# A helical minibinder against an AsnC-type HTH protein

Target, an HTH AsnC-type domain-containing protein from Gammaproteobacteria: MDDFDREILNIIQFDSRVSTEEIGHQIGLSASACQRRIKKLKDWGIIKKEVAIIDRDKLEGFTTLIVDVCLEKGGEKALDDFIERLNQEKRVQQFYYTAGEVDFVLIIVVKNMNEFDKLSRRLLMSNSNVKKFHSKVVIQSNKVGLEVAV

Starting minibinder, 67 residues: SNMIKKNILQKVKEAVALYAKEFPKHRDKIESLGQKAIDALEQQKSNRVIAKAVDDLLDFIENLLMQ

Binder helix 1 runs past a target loop (Leu59 to Phe62) and a target helix bearing Met113, Asp117 and Arg121. Binder helix 3 follows the target strand and loop from Lys132 to Gln140. All structures and binding effects described here are computed predictions, not experimental findings. Each variant is compared with the parent sequence, the best design up to that point.

## The target's Gly61 loop and Val137 strand

For asparagine 7 to tyrosine with asparagine 47 to leucine, predicted binding is far lower. In the parent, binder Asn7 hydrogen-bonds to the backbone of target Leu59, Gly61 and Phe62, while binder Asn47 on helix 3 bonds to target Gln140. The variant cannot be placed reliably, perhaps because tyrosine is too bulky for the loop and the leucine side chain cannot hydrogen-bond.

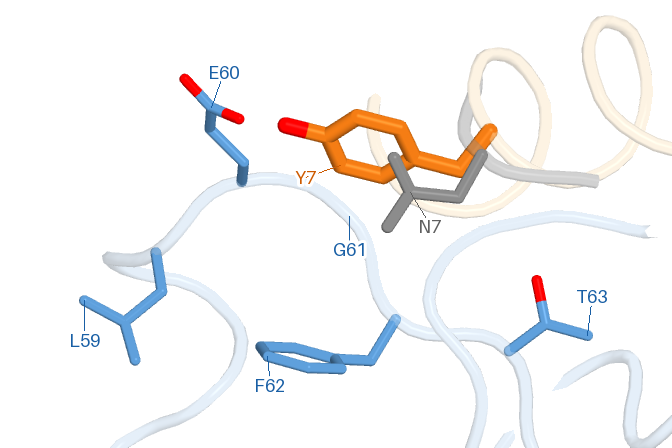
Asparagine 7 (gray) to tyrosine (orange), with target Leu59 to Thr63 in blue. Dashes in these pictures mark polar contacts in a single prediction; a bond that most other predictions lack is treated as absent in the text.

With isoleucine 8 to tryptophan and methionine 66 to valine, the predicted binding outlook is strongly negative. Binder Ile8 originally rests on target Val137 and Ile139, and binder Met66, at the end of helix 3, on target Lys132 and Phe133. No dependable complex emerges. The indole may crowd the first patch, or valine may fall short of the second.

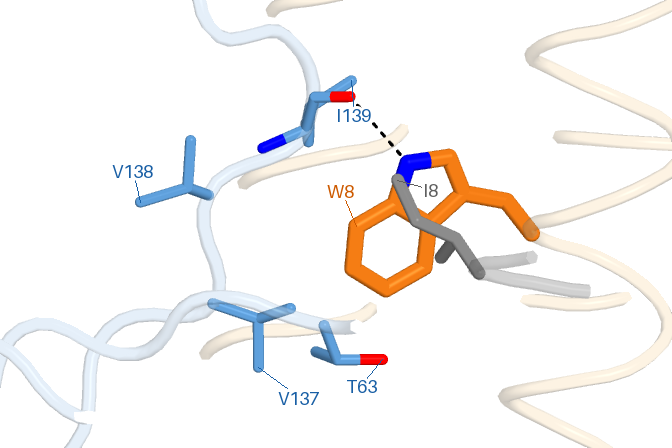
Isoleucine 8 to tryptophan, beside target Thr63, Val137 and Ile139.

The modelled interface for isoleucine 8 to valine with asparagine 47 to tyrosine is worse than that of the parent sequence. Valine shortens the side chain facing target Val137 and Ile139, and tyrosine replaces the amide bonded to target Gln140. The binding mode is uncertain, so contacts cannot explain the loss.

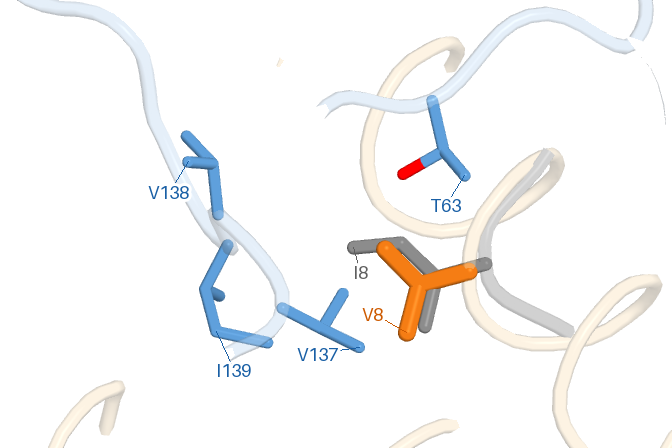
Isoleucine 8 to valine, beside target Val137 and Ile139.

If asparagine 7 to glutamine and alanine 15 to valine are introduced, the binder is expected to be a looser partner. No reliable placement results. Glutamine's extra methylene could push the amide out of register with the target loop backbone, and valine could crowd target Met113, against which binder Ala15 sits.

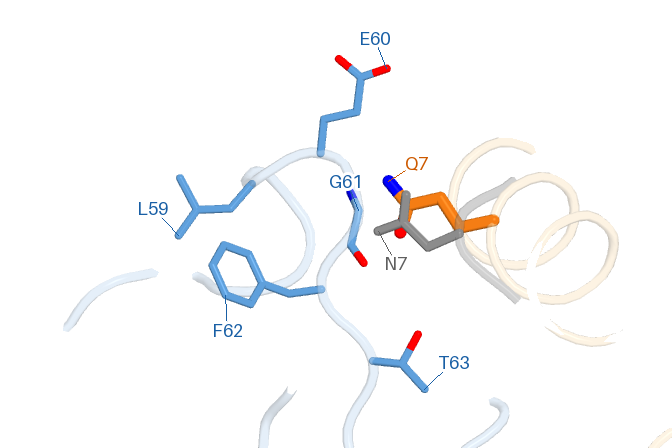
Asparagine 7 to glutamine, with target Leu59, Gly61 and Phe62.

For isoleucine 8 to valine with aspartate 59 to leucine, predicted binding is higher. Binder Val8 still touches target Val137 and Ile139, while binder Leu59 on helix 3 replaces a hydrogen bond to target His134 with packing. Binder Ile4 gains target Ser141, and binder Asn47 loses target Ile139. Since Val8 also appears in a poorer variant, the gain may come from nonpolar contact with the histidine ring, though neither substitution is tested alone. Both are carried forward.

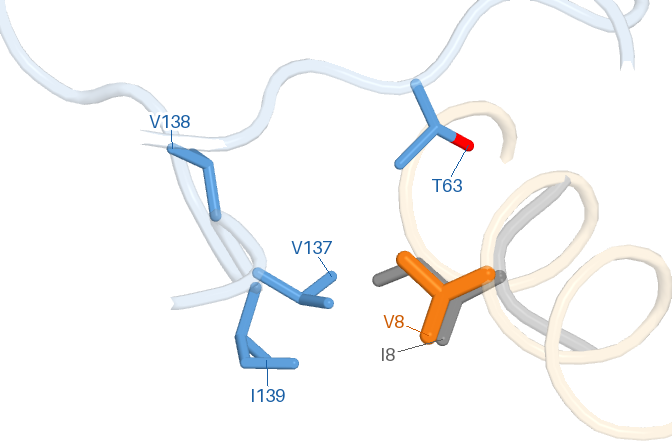
Isoleucine 8 to valine, with target Thr63, Val137, Val138 and Ile139.

## Contacts along binder helices 1 and 3

With glutamate 14 to arginine and tyrosine 19 to valine, the computed outlook is strongly negative. In the parent, binder Glu14 hydrogen-bonds to the backbone of target Met113, and binder Tyr19 to target Asp117. The variant has no trustworthy bound structure. Both bonds are plausibly lost, since arginine replaces an acceptor with a positive donor and valine has no hydroxyl.

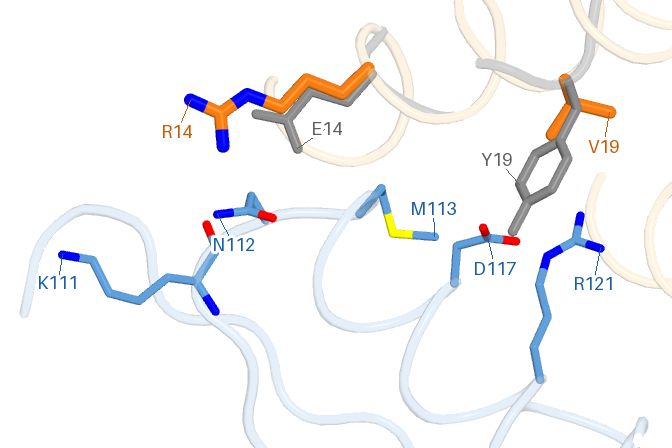
Glutamate 14 to arginine and tyrosine 19 to valine, laid onto the parent's pose near target Asn112, Met113 and Asp117.

The predicted interface for valine 8 to phenylalanine with leucine 59 to tyrosine is far worse than the parent's. Rings replace the aliphatic side chains lying against target Val137, Ile139 and His134, and the binder's position becomes uncertain. Crowding at position 8 would agree with the tryptophan variant, although tyrosine may contribute.

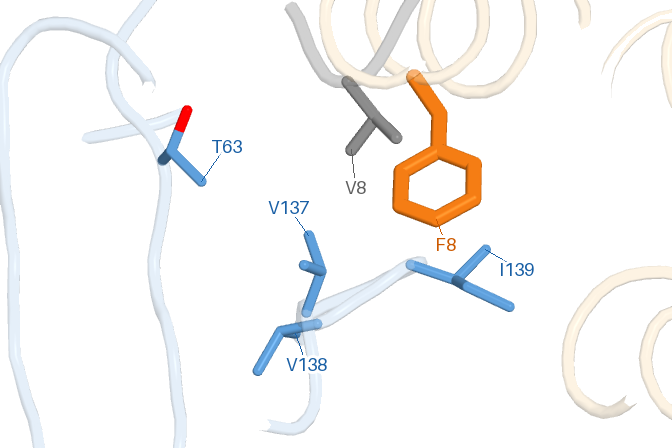
Valine 8 to phenylalanine, near target Thr63, Val137 and Ile139.

If asparagine 7 to glutamine is combined with leucine 18 to tyrosine, the target is expected to find the binder a much looser partner. Leu18 of the parent lies against target Asp117, but the variant yields no dependable contacts to compare. A second loss involving glutamine suggests that the target loop needs asparagine's length as well as its amide.

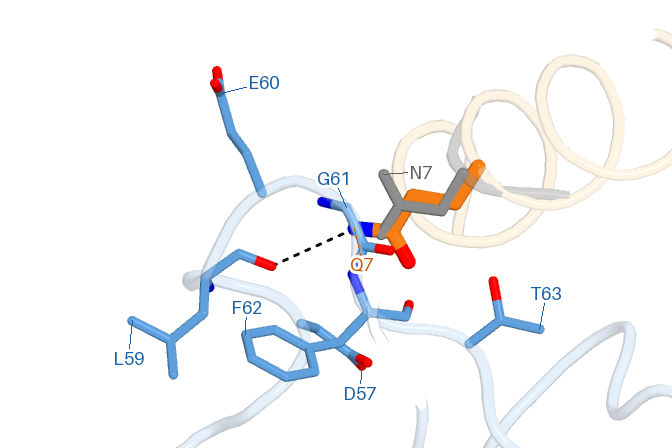
Asparagine 7 to glutamine, with target Asp57 and Leu59 to Thr63.

For valine 54 to methionine with aspartate 55 to alanine, computed binding is far lower. In the parent's helix 3, Val54 touches target Val137 and Asp55 hydrogen-bonds to target His134. Alanine cannot make that bond, and methionine may be too long for the space. No reliable complex is available to distinguish these explanations.

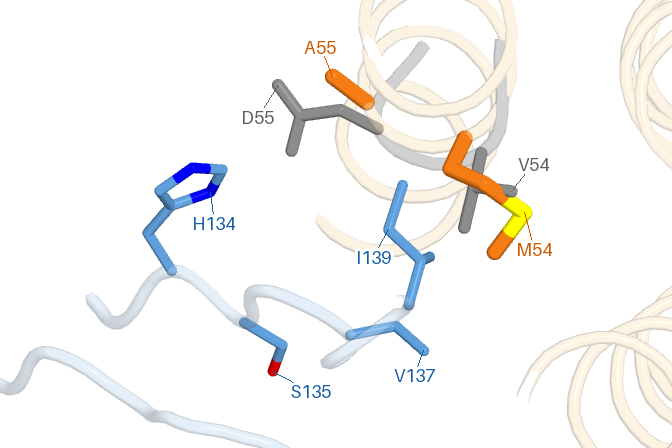
Valine 54 to methionine and aspartate 55 to alanine, with target His134, Ser135 and Val137.

With glutamate 62 to asparagine and methionine 66 to tryptophan, the predicted outlook is negative. Binder Glu62 hydrogen-bonds to both the backbone and side chain of target Ser135, whereas the shorter asparagine bonds to the backbone of target Phe133. Binder Trp66 keeps methionine's contact with target Phe133 and adds target Met125, Val130 and Lys132. The broader packing apparently does not make up for the lost serine bonds.

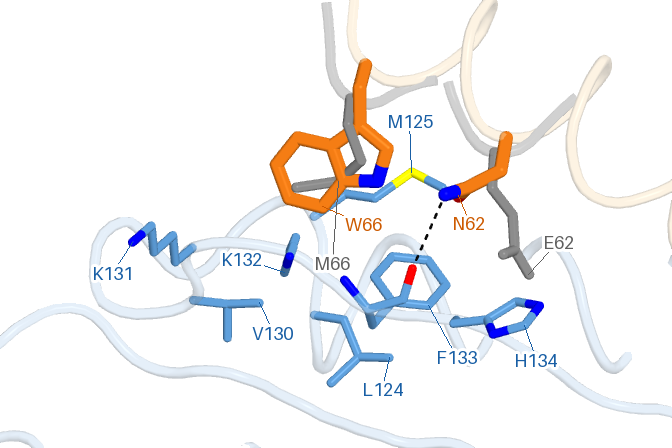
Methionine 66 to tryptophan and glutamate 62 to asparagine, with target Met125, Val130, Lys132 and Phe133.

## The surface around target Thr63 and its margins

The modelled interface for lysine 11 to isoleucine with leucine 59 to phenylalanine is better than that of the parent sequence. Binder Ile11, in the middle of helix 1, gives up lysine's hydrogen bonds to the backbone of target Gly61 and Lys111 but still lies against target Thr63, Asn112 and Met113. Binder Phe59 only grazes target His134, and binder Tyr19 gains contact with target Met113. A nonpolar residue may suit position 11 because it avoids burying a charge, although the two effects are not separated. Both substitutions are retained.

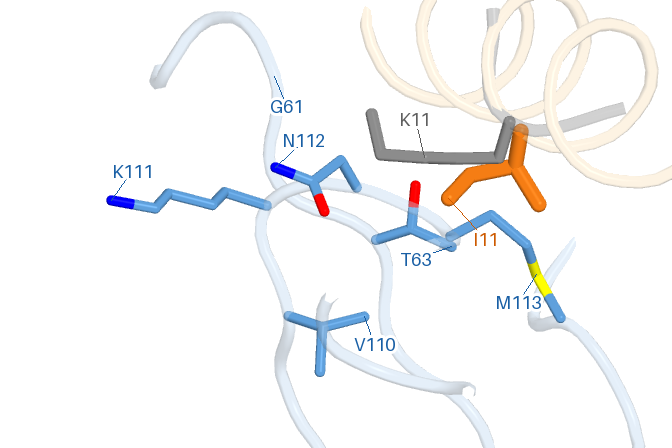
Lysine 11 to isoleucine, with target Gly61, Thr63, Lys111, Asn112 and Met113.

If isoleucine 11 to methionine and leucine 18 to tyrosine are introduced, the binder is predicted to be a looser partner. Binder Met11 reaches target Leu65 and Phe116, but both it and binder Glu14 lose target Asn112. Binder Tyr18 adds a hydrogen bond to target Asp117. These contacts do not clearly explain the decline, though Tyr18 also occurs in an earlier unfavorable variant.

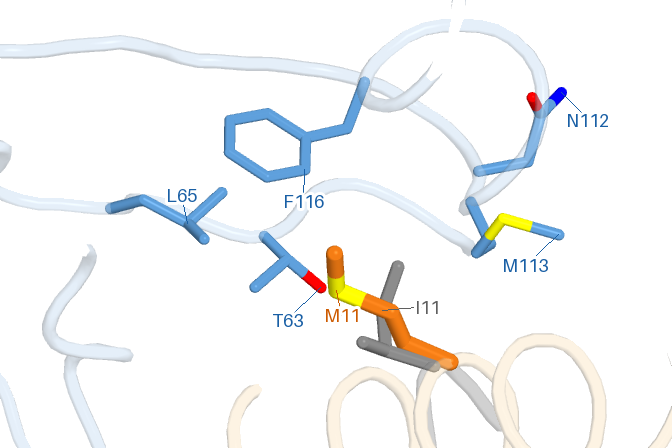
Isoleucine 11 to methionine, with target Thr63, Leu65, Met113 and Phe116.

For lysine 5 to threonine with valine 8 to phenylalanine, predicted binding is far lower. Binder Thr5 loses lysine's contact with target Ile139. Binder Phe8 adds target Val138 and binder Glu62 adds target His134, but binder Ile4 loses target Asp57, Ile139 and Gln140. The ring may wedge the start of helix 1 away from the target.

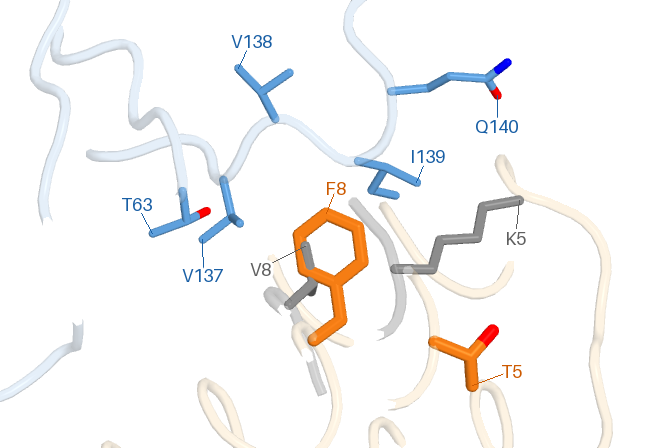
Valine 8 to phenylalanine and lysine 5 to threonine, with target Val137 to Gln140.

With isoleucine 11 to phenylalanine and leucine 58 to methionine, the computed outlook is positive. Binder Phe11 keeps target Thr63, Asn112 and Met113 and extends to target Leu65 and Phe116. Binder Met58 on helix 3, like the leucine before it, only brushes the target. Binder Met3 gains target Leu59, while binder Val8 and Glu14 lose target Ile139 and Asn112, respectively. Fuller coverage of a largely hydrophobic patch by the ring is a plausible cause, but Met58 may contribute. Both substitutions enter the parent sequence.

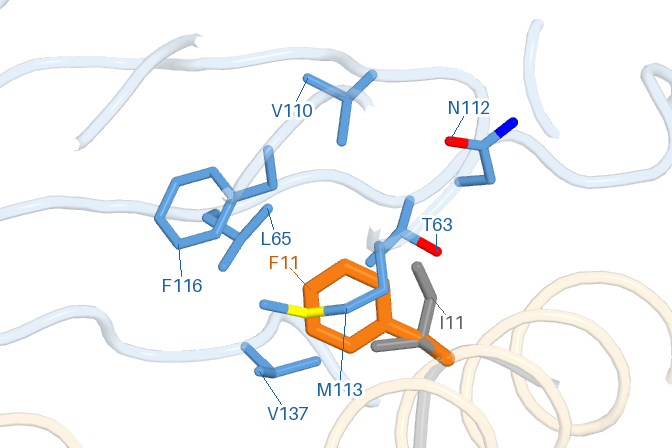
Isoleucine 11 to phenylalanine, with target Thr63, Leu65, Asn112, Met113 and Phe116.

The predicted interface for valine 8 to phenylalanine with isoleucine 50 to methionine is worse than the parent's. Binder position 8 shifts from target Val137 to Ile139. That target isoleucine loses binder Ile4 and Lys5, and its packing against binder position 50 on helix 3 fades to a light touch. The ring again seems to displace its neighbors.

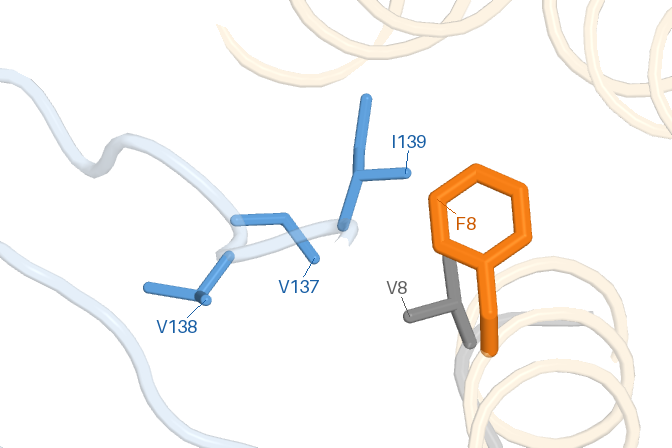
Valine 8 to phenylalanine, with target Val137, Val138 and Ile139.

If methionine 3 to glutamine and glutamate 42 to alanine are introduced, the binder is expected to be an essentially unchanged partner. Binder Gln3 keeps target Asp57 and exchanges target Leu59 and Glu60 for Lys58. Binder position 42, on helix 2, makes no stable contact in either form. Both sites appear tolerant, and the parent sequence is kept.

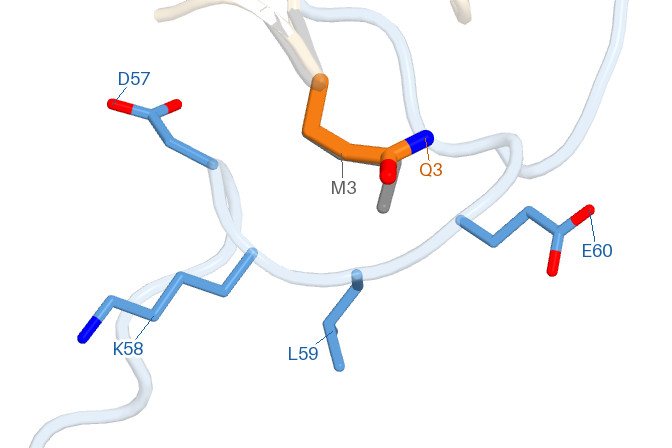
Methionine 3 to glutamine, with target Asp57 to Glu60.

## The whole interface

The best design carries isoleucine 8 to valine, lysine 11 to phenylalanine, leucine 58 to methionine and aspartate 59 to phenylalanine. It is predicted to bind far better than the starting design, and its interface is modelled with confidence.

Best sequence: SNMIKKNVLQFVKEAVALYAKEFPKHRDKIESLGQKAIDALEQQKSNRVIAKAVDDLMFFIENLLMQ

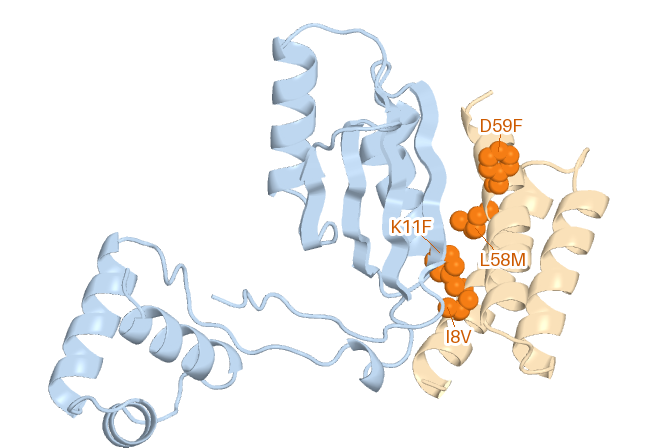
The whole final complex, with the target pale blue, the binder pale orange and side chains that differ from the start as orange spheres.

The predictions favor nonpolar side chains sized to each patch. These are an aromatic ring at binder position 11 against target Leu65, Met113 and Phe116, a compact aliphatic residue at position 8 against target Val137, and leucine or phenylalanine at position 59 against target His134. Binder Ile50 and Val54 add branched packing on target Ile139 and Val137.

They also favor keeping the binder's hydrogen bonds: Asn7 to the target loop backbone, Glu14 to the backbone of target Met113, Tyr19 to target Asp117, Asn47 to target Gln140, Asp55 to target His134 and Glu62 to target Ser135. They disfavor replacing these polar residues or placing an aromatic ring at position 8, and possibly tyrosine at position 18. Because substitutions come in pairs, these preferences are inferences, best supported at positions 7 and 8, where the pattern recurs with different partners.